Researcher: What surface does this nanobody cover on its target, a TusA family sulfurtransferase from Gilvimarinus?

Target: MTKIDPSSSLPSATLVDARQLRCPMPLLRAKQAMRPLAVGDQIEVRATDAGSVRDFHAYVQLAGHQMIEFIDMGDEYVYLIEKGGAV

Starting nanobody: QVQLVESGGGLVQAGGSLRLSCAASERTSSIVTMGWFRQAPGKEREFVAAILLDLPYTDYADSVKGRFTISRDNNKNTISLQMNSLKPEDTAVYYCAASEKEGYSTSEDFFDHWGQGTQVTVSS

Backbone model:
């Protein structure tokens, strides 16, 4: 059973495609996707920039979100992030 | 309407340090990016540093990397520029700038709001 599934029905993760983007564009896309979500909703970010690993771990701490899962697939990184309360 | 007020400029000896501050008005929730530009006599205004207010991203001009640090105050709508190891070449009027635009650029056109500037003079 895959924890990261774009077709998941409950709770659905909003897909954020940030592949082939360089810093800070993956962060900006993730922030934009989080804006309309409620606390407890999730995004799934896909990125290829290796710097995104440090960036997304820092982002979840700064924003008060939670990193539910991080997967290093070699040529791609996947972040499952749950929206937390406001900072 | 956003208003930016710089402070902290002055005269300092080469090798010294200064800390600039920029306070933004109550409309900072619409501001995405803040930064610093500078203009030396007879030169065009140039990018110095920027910070994304809600994201862990800072950027610096090559000429100031390792010497200058941009930061924000979590309790107030204020950013700071810590300037260490100052050189005569750093002498300029320093401007605070802010953008409400999504995306990111170091171009002057990206920034929507500008302060009045604060003079920094580094003597040898």
């Amino acid at each position: 059973m895959t924890k990261i599934d774009p077709s998941s029905s409950l709770p659905s993760a909003t897909l954020v495609d940030a592949r082939q983007l360089r810093c800070p564009m993956p962060l900006l896309r993730a922030k934009q996707a989080m804006r309309p979500l409620a606390v407890g909703d999730q995004i799934e970010v896909r990125a290829t920039d290796a710097g995104s690993v440090r960036d997304f771990h820092a982002y979840v701490q700064l924003a008060g979100h939670q990193m539910i899962e991080f997967i290093d697939m070699g040529d791609e990184y996947v972040y499952l992030i749950e929206k937390g309360g406001a900072v | 309407q956003v208003q930016l007020v710089e402070s902290g400029g002055g005269l300092v000896q080469a090798g010294g340090s200064l800390r600039l501050s920029c306070a933004a008005s109550e409309r900072t929730s619409s501001i995405v990016t803040m930064g610093w530009f500078r203009q030396a006599p007879g030169k065009e205004r140039e990018f110095v540093a920027a910070i994304l207010l809600d994201l862990p991203y800072t950027d610096y001009a090559d000429s100031v990397k390792g010497r200058f640090t941009i930061s924000r105050d979590n309790n107030k709508n204020t950013i700071s520029l810590q300037m260490n190891s100052l050189k005569p070449e750093d002498t300029a009027v320093y401007y605070c700038a802010a953008s409400e635009k999504e995306g990111y650029s170091t171009s002057e056109d990206f920034f929507d709001h500008w302060g009045q500037g604060t003079q920094v003079t580094v003597s040898s």

Modeller: A largely hydrophobic patch formed by the target's loop residues Cys23 and Pro24 and helical Leu27, Leu28, Ala58, Tyr59 and Leu62, with Lys31 and Gln32 alongside. The binder meets it through CDR2 and CDR3. Numbering is sequential along each chain, without an antibody scheme. All structures and binding effects here are computed rather than measured.

Researcher: With the starting nanobody as the template, what does Leu55Pro/Glu102Tyr do?

Modeller: Computed binding goes down sharply, and the variant cannot be placed reliably. In the template, CDR2's Leu55 rests against the target's Leu27, Leu28, Lys31 and Tyr59, while CDR3's Glu102 only grazes Gln32. Proline may shorten that reach and strain the loop, though the tyrosine could also contribute.

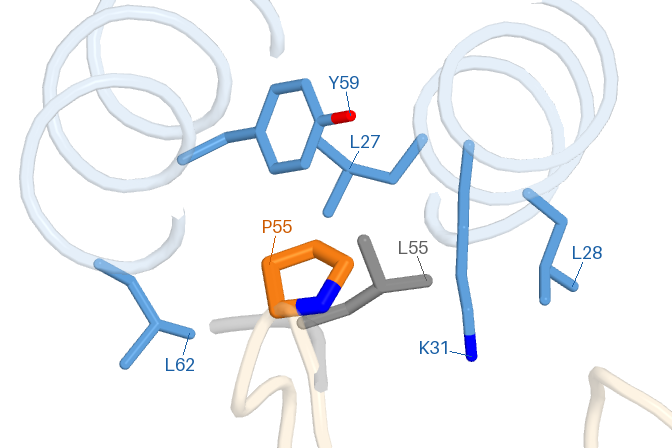
Leu55Pro overlaid on the template's pose near the target's Leu27, Leu28, Lys31 and Tyr59, with the old side chain gray, the new one orange and target residues blue. Dashes in these pictures mark polar contacts in a single prediction; only those that persist from model to model count as bonds in the text.

Researcher: What about Asp109Gly, in CDR3?

Modeller: Predicted binding is essentially unchanged, so the template stays. Neither residue makes steady contact with the target. Elsewhere, the binder's Pro56 loses contact with the target's Leu62, at no evident cost.

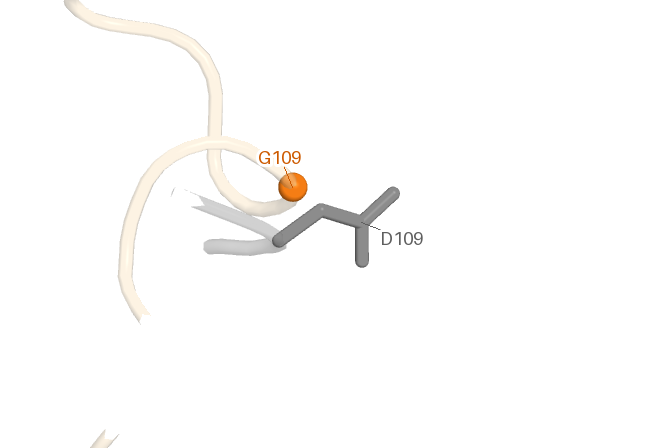
Asp109Gly, with no target residue close enough to draw.

Researcher: And Leu52Phe/Leu55Phe?

Modeller: The modelled interaction gets much weaker, with no dependable pose. The template's Leu52 lies against the target's Pro24 and Leu28, adjoining Leu55's patch. Both edits keep the hydrophobic character, so the rigid, bulkier rings may simply not fit.

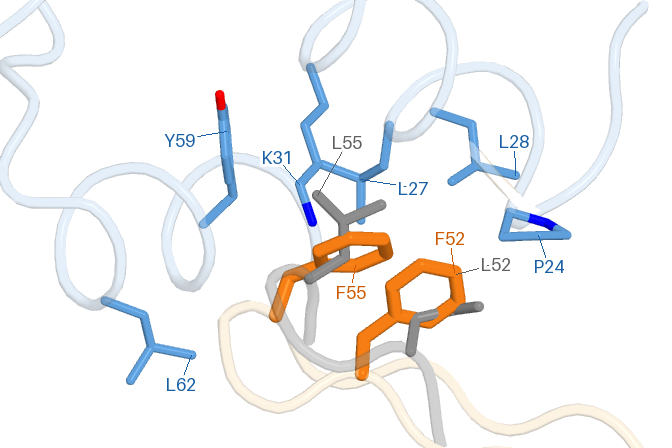
Leu52Phe/Leu55Phe with the target's Pro24, Leu27, Leu28 and Tyr59.

Researcher: How does Pro56Met/Glu102Trp fare?

Modeller: It is expected to reduce affinity greatly, and its placement is uncertain. The template's Pro56 nestles against the target's Leu27, Ala58, Tyr59 and Leu62. Its ring probably also shapes CDR2 in a way flexible methionine cannot, but the large tryptophan may share the blame.

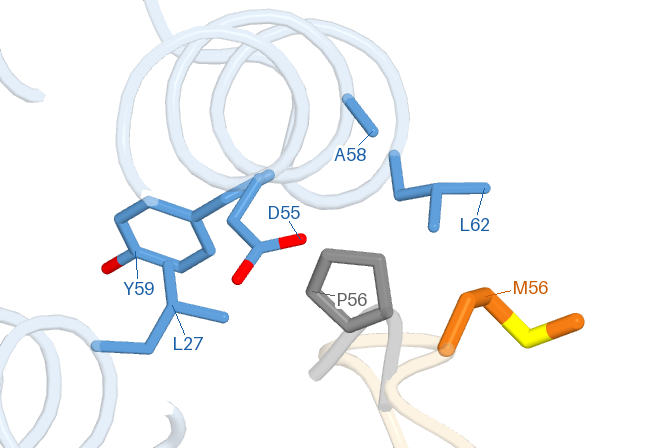
Pro56Met beside the target's Leu27, Ala58, Tyr59 and Leu62.

Researcher: What happens with Leu52Asp/Tyr57Gly?

Modeller: Predicted binding is far weaker, and no clear pose emerges. In the template, Tyr57 of CDR2 covers the target's Cys23 and Pro24. Glycine removes that cover, while aspartate brings a charge to Leu52's nonpolar site. Either could be costly.

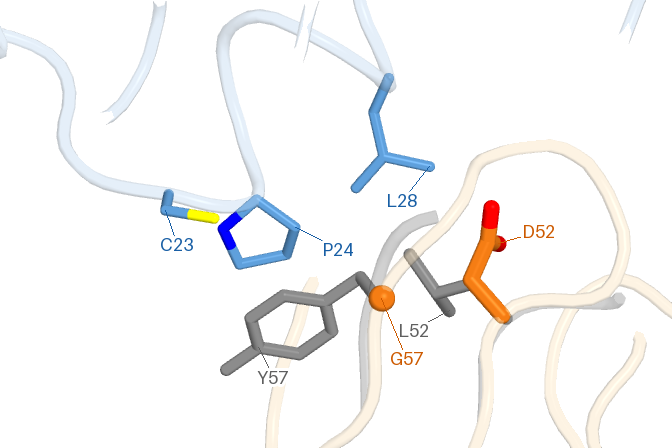
Leu52Asp/Tyr57Gly overlaid on the template's pose, with the target's Cys23, Pro24 and Leu28.

Researcher: And Leu55Pro/Pro56Ile?

Modeller: Computed binding drops steeply, leaving no trustworthy pose. These neighbours normally enclose the target's Leu27 and Tyr59 together. Moving the proline one place earlier plausibly reshapes the turn that presents both side chains.

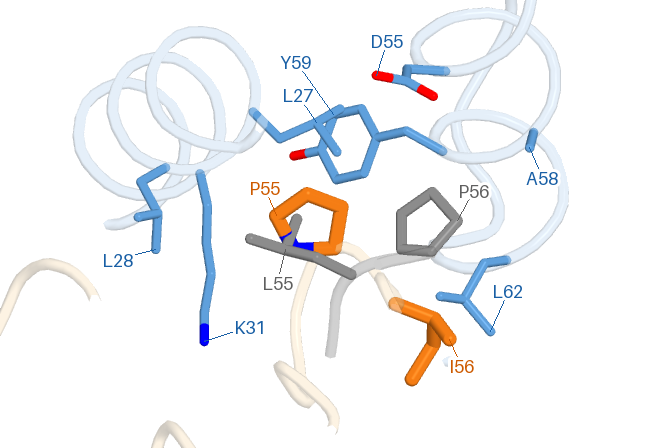
Leu55Pro/Pro56Ile overlaid on the template's pose, with the target's Leu27, Leu28, Tyr59 and Leu62.

Researcher: What does Leu55Ile do alone?

Modeller: Predicted binding is reduced. Isoleucine still meets the target's Leu27, Leu28, Lys31 and Tyr59, so the contacts alone don't explain the loss. It branches closer to the backbone than leucine and may fit the same space less comfortably.

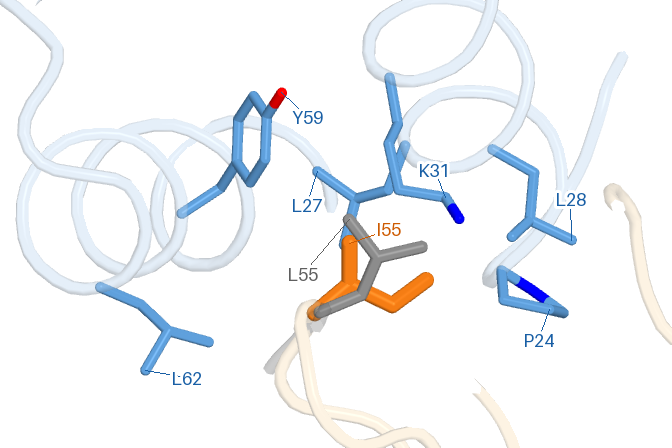
Leu55Ile among the target's Leu27, Leu28, Lys31 and Tyr59.

Researcher: What about Leu52Ile/Pro56Val?

Modeller: The modelled interaction becomes far weaker, and the binder has no convincing placement. Both replacements are nonpolar but branch near the backbone. That may disturb position 52's fit against the target's Pro24 and Leu28, or the turn that holds Pro56 against Ala58 and Tyr59.

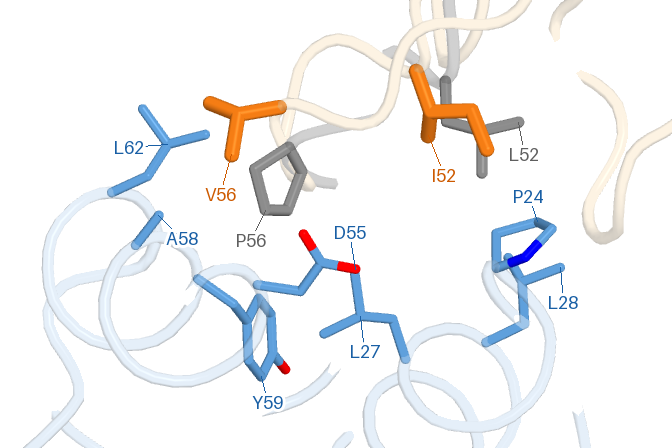
Leu52Ile/Pro56Val near the target's Pro24, Leu28, Ala58 and Tyr59.

Researcher: In CDR3, what comes of Gly103Pro/Tyr104Leu?

Modeller: A large fall in computed binding, without a reliable pose. The template's Gly103 skims the target's Met25 and Leu28, and Tyr104 leans on Pro24. Proline restricts the backbone, and leucine gives up an aromatic face, which typically suits a proline ring. Their effects cannot be separated.

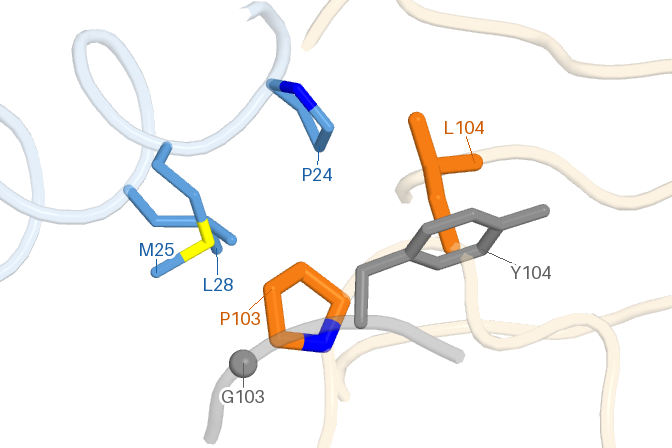
Gly103Pro/Tyr104Leu overlaid on the template's pose, with the target's Pro24, Met25 and Leu28.

Researcher: And Asp54Tyr, in CDR2?

Modeller: This edit is expected to reduce affinity severely, and the pose is unresolved. The template's Asp54 forms a salt bridge with the target's Lys31. Tyrosine removes the charge and adds considerable bulk, and either may matter.

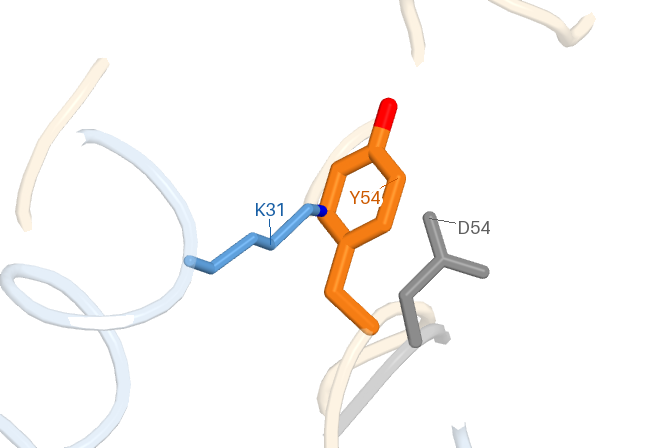
Asp54Tyr overlaid on the template's pose beside the target's Lys31.

Researcher: How about Asp54Asn/Glu102Gly?

Modeller: Predicted binding is greatly reduced, again with no dependable placement. Asparagine is about aspartate's size but cannot form the salt bridge to the target's Lys31. That suggests charge matters, although glycine also removes an acid near the target's Gln32 and may loosen CDR3.

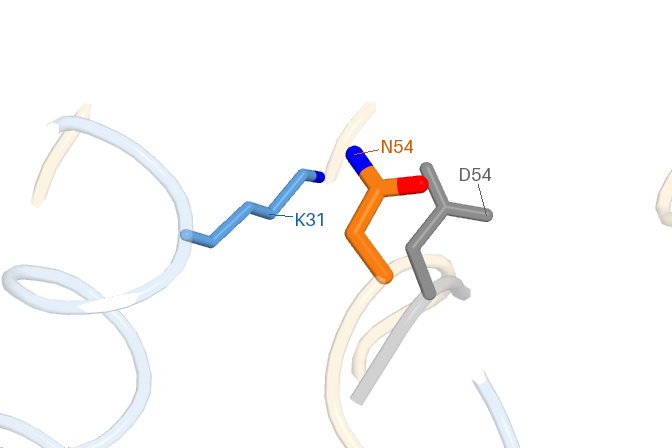
Asp54Asn overlaid on the template's pose beside the target's Lys31.

Researcher: What does Leu53Ile/Glu102Asp do?

Modeller: Computed binding goes up, and this variant becomes the template. In CDR2, Leu53 had no steady target contact, whereas Ile53 makes a backbone hydrogen bond to the target's Lys31, perhaps through a small shift of the loop. Asp102 keeps the negative charge and grazes Gln32 as glutamate did. Neither edit can be credited alone.

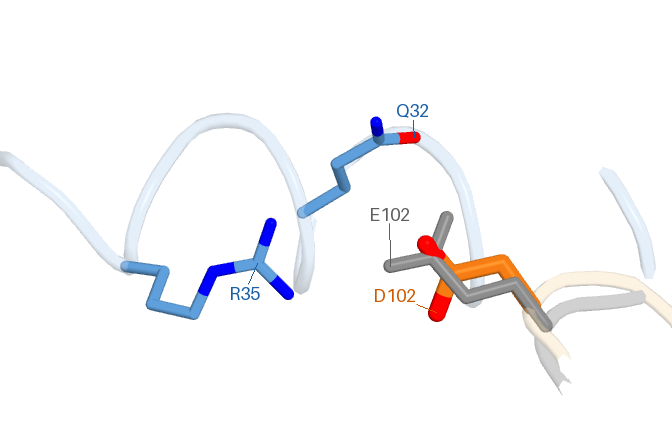
Glu102Asp near the target's Gln32 and Arg35.

Researcher: On that template, what about Asp54Glu?

Modeller: The modelled interaction gets weaker. Here Asp54 only brushes the target's Lys31, Tyr59 and Leu62, while Glu54 presses against Lys31 and forms a salt bridge with it. The added contacts don't account for the loss. Possibly the shorter acid suits the CDR2 turn better.

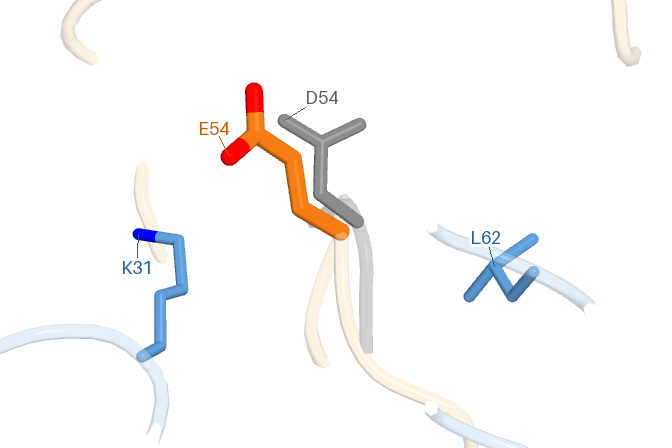
Asp54Glu with the target's Lys31 and Leu62.

Researcher: And Gly103Val/Tyr104Phe?

Modeller: Predicted binding is weaker. Phe104 still rests on the target's Pro24, while Val103 grazes Leu28 but loses glycine's faint contact with Met25. Valine's branching or the missing tyrosine hydroxyl could be responsible.

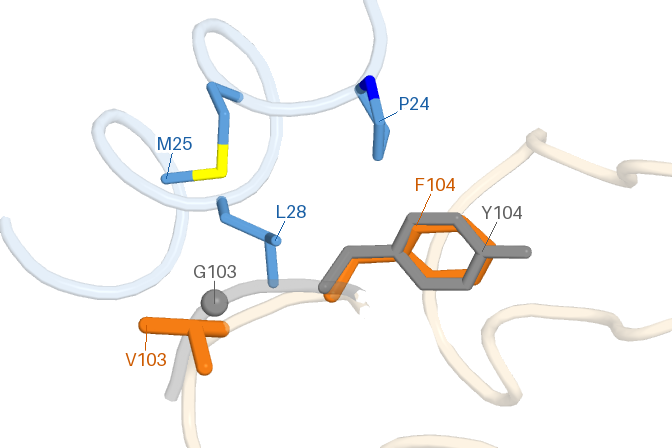
Gly103Val/Tyr104Phe near the target's Pro24, Met25 and Leu28.

Researcher: How does Leu52Gly/Tyr57Leu fare?

Modeller: Computed binding goes down a long way, and no pose is reliable. Glycine removes the side chain lying on the target's Pro24 and Leu28, and leucine replaces the ring over Cys23 and Pro24. Together they probably leave that loop poorly covered.

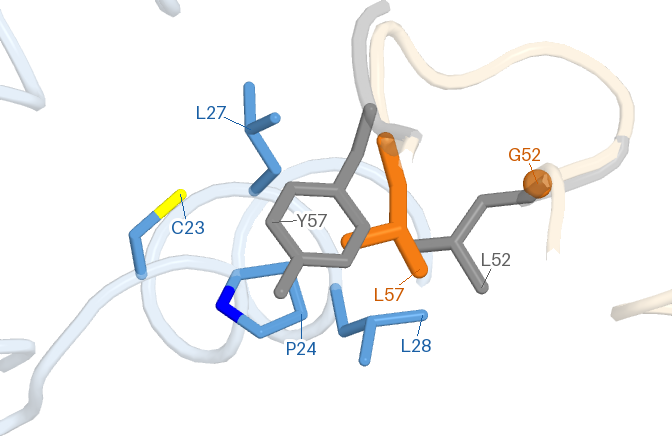
Leu52Gly/Tyr57Leu overlaid on the template's pose, with the target's Cys23, Pro24 and Leu28.

Researcher: What about Gly103Glu?

Modeller: It is expected to enhance affinity, and it joins Ile53 and Asp102 in the template. Like glycine, Glu103 only skims the target's Met25 and Leu28, so no new contact explains the gain. The added negative charge might complement nearby basic target residues such as Lys31.

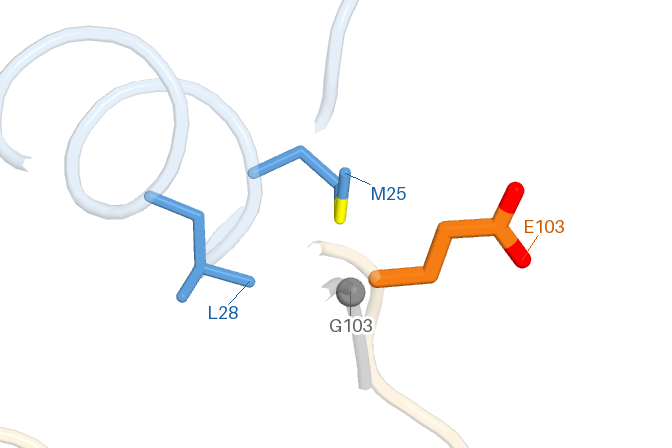
Gly103Glu beside the target's Met25 and Leu28.

Researcher: And Ile31Gln/Leu55Glu?

Modeller: Predicted binding is much weaker, with an uncertain pose, so the template stays. The binder's Ile31, in CDR1, has no steady target contact. The likelier cause is a charge placed where Leu55 meets the target's Leu27, Leu28 and Tyr59, even with Lys31 nearby, though an indirect effect of Gln31 is possible.

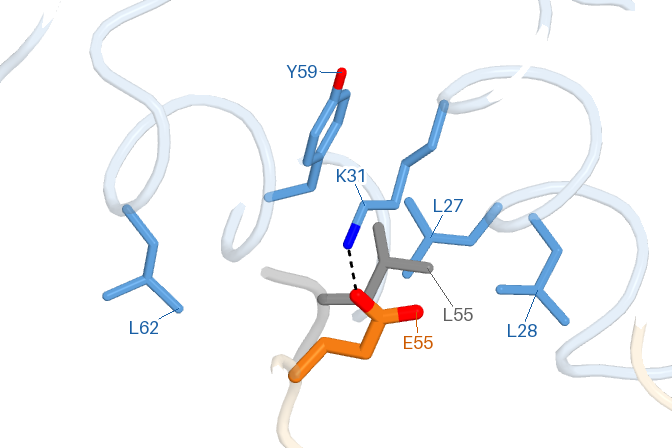
Leu55Glu among the target's Leu27, Leu28, Lys31 and Tyr59.

Researcher: Which design comes out best overall?

Modeller: The one carrying Leu53Ile/Glu102Asp/Gly103Glu. Its predicted binding is far stronger than the starting nanobody's, with moderate confidence in the interface. It keeps the original hydrophobic contacts and Ile53's hydrogen bond, and Asp102 now sits against the target's Gln32.

Final nanobody: QVQLVESGGGLVQAGGSLRLSCAASERTSSIVTMGWFRQAPGKEREFVAAILIDLPYTDYADSVKGRFTISRDNNKNTISLQMNSLKPEDTAVYYCAASEKDEYSTSEDFFDHWGQGTQVTVSS

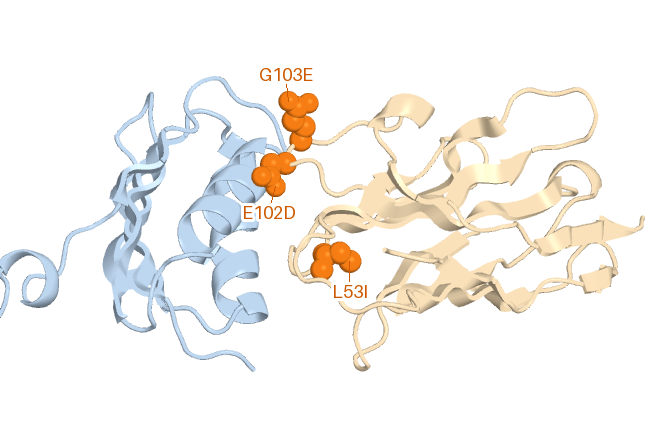
The final complex, with the target pale blue, the binder pale orange and side chains that differ from the start as orange spheres.

Researcher: So what does this target want from a binder?

Modeller: The predictions favor a closely fitted hydrophobic CDR2: Leu52 on the target's Pro24 and Leu28, Leu55 among Leu27, Leu28, Lys31 and Tyr59, and Pro56 against Leu27, Ala58, Tyr59 and Leu62. The binder's Tyr57 and Tyr104 supply aromatic cover for the target's Pro24. Around that core, they favor aspartate at binder position 54, glutamate at 103, and Ile53 together with Asp102.

They argue against extra bulk, charge, new prolines or glycines in the hydrophobic core, although that evidence comes mostly from paired edits. Even Leu55Ile and Asp54Glu reduce predicted binding, so similar chemistry or an added salt bridge does not guarantee a good fit.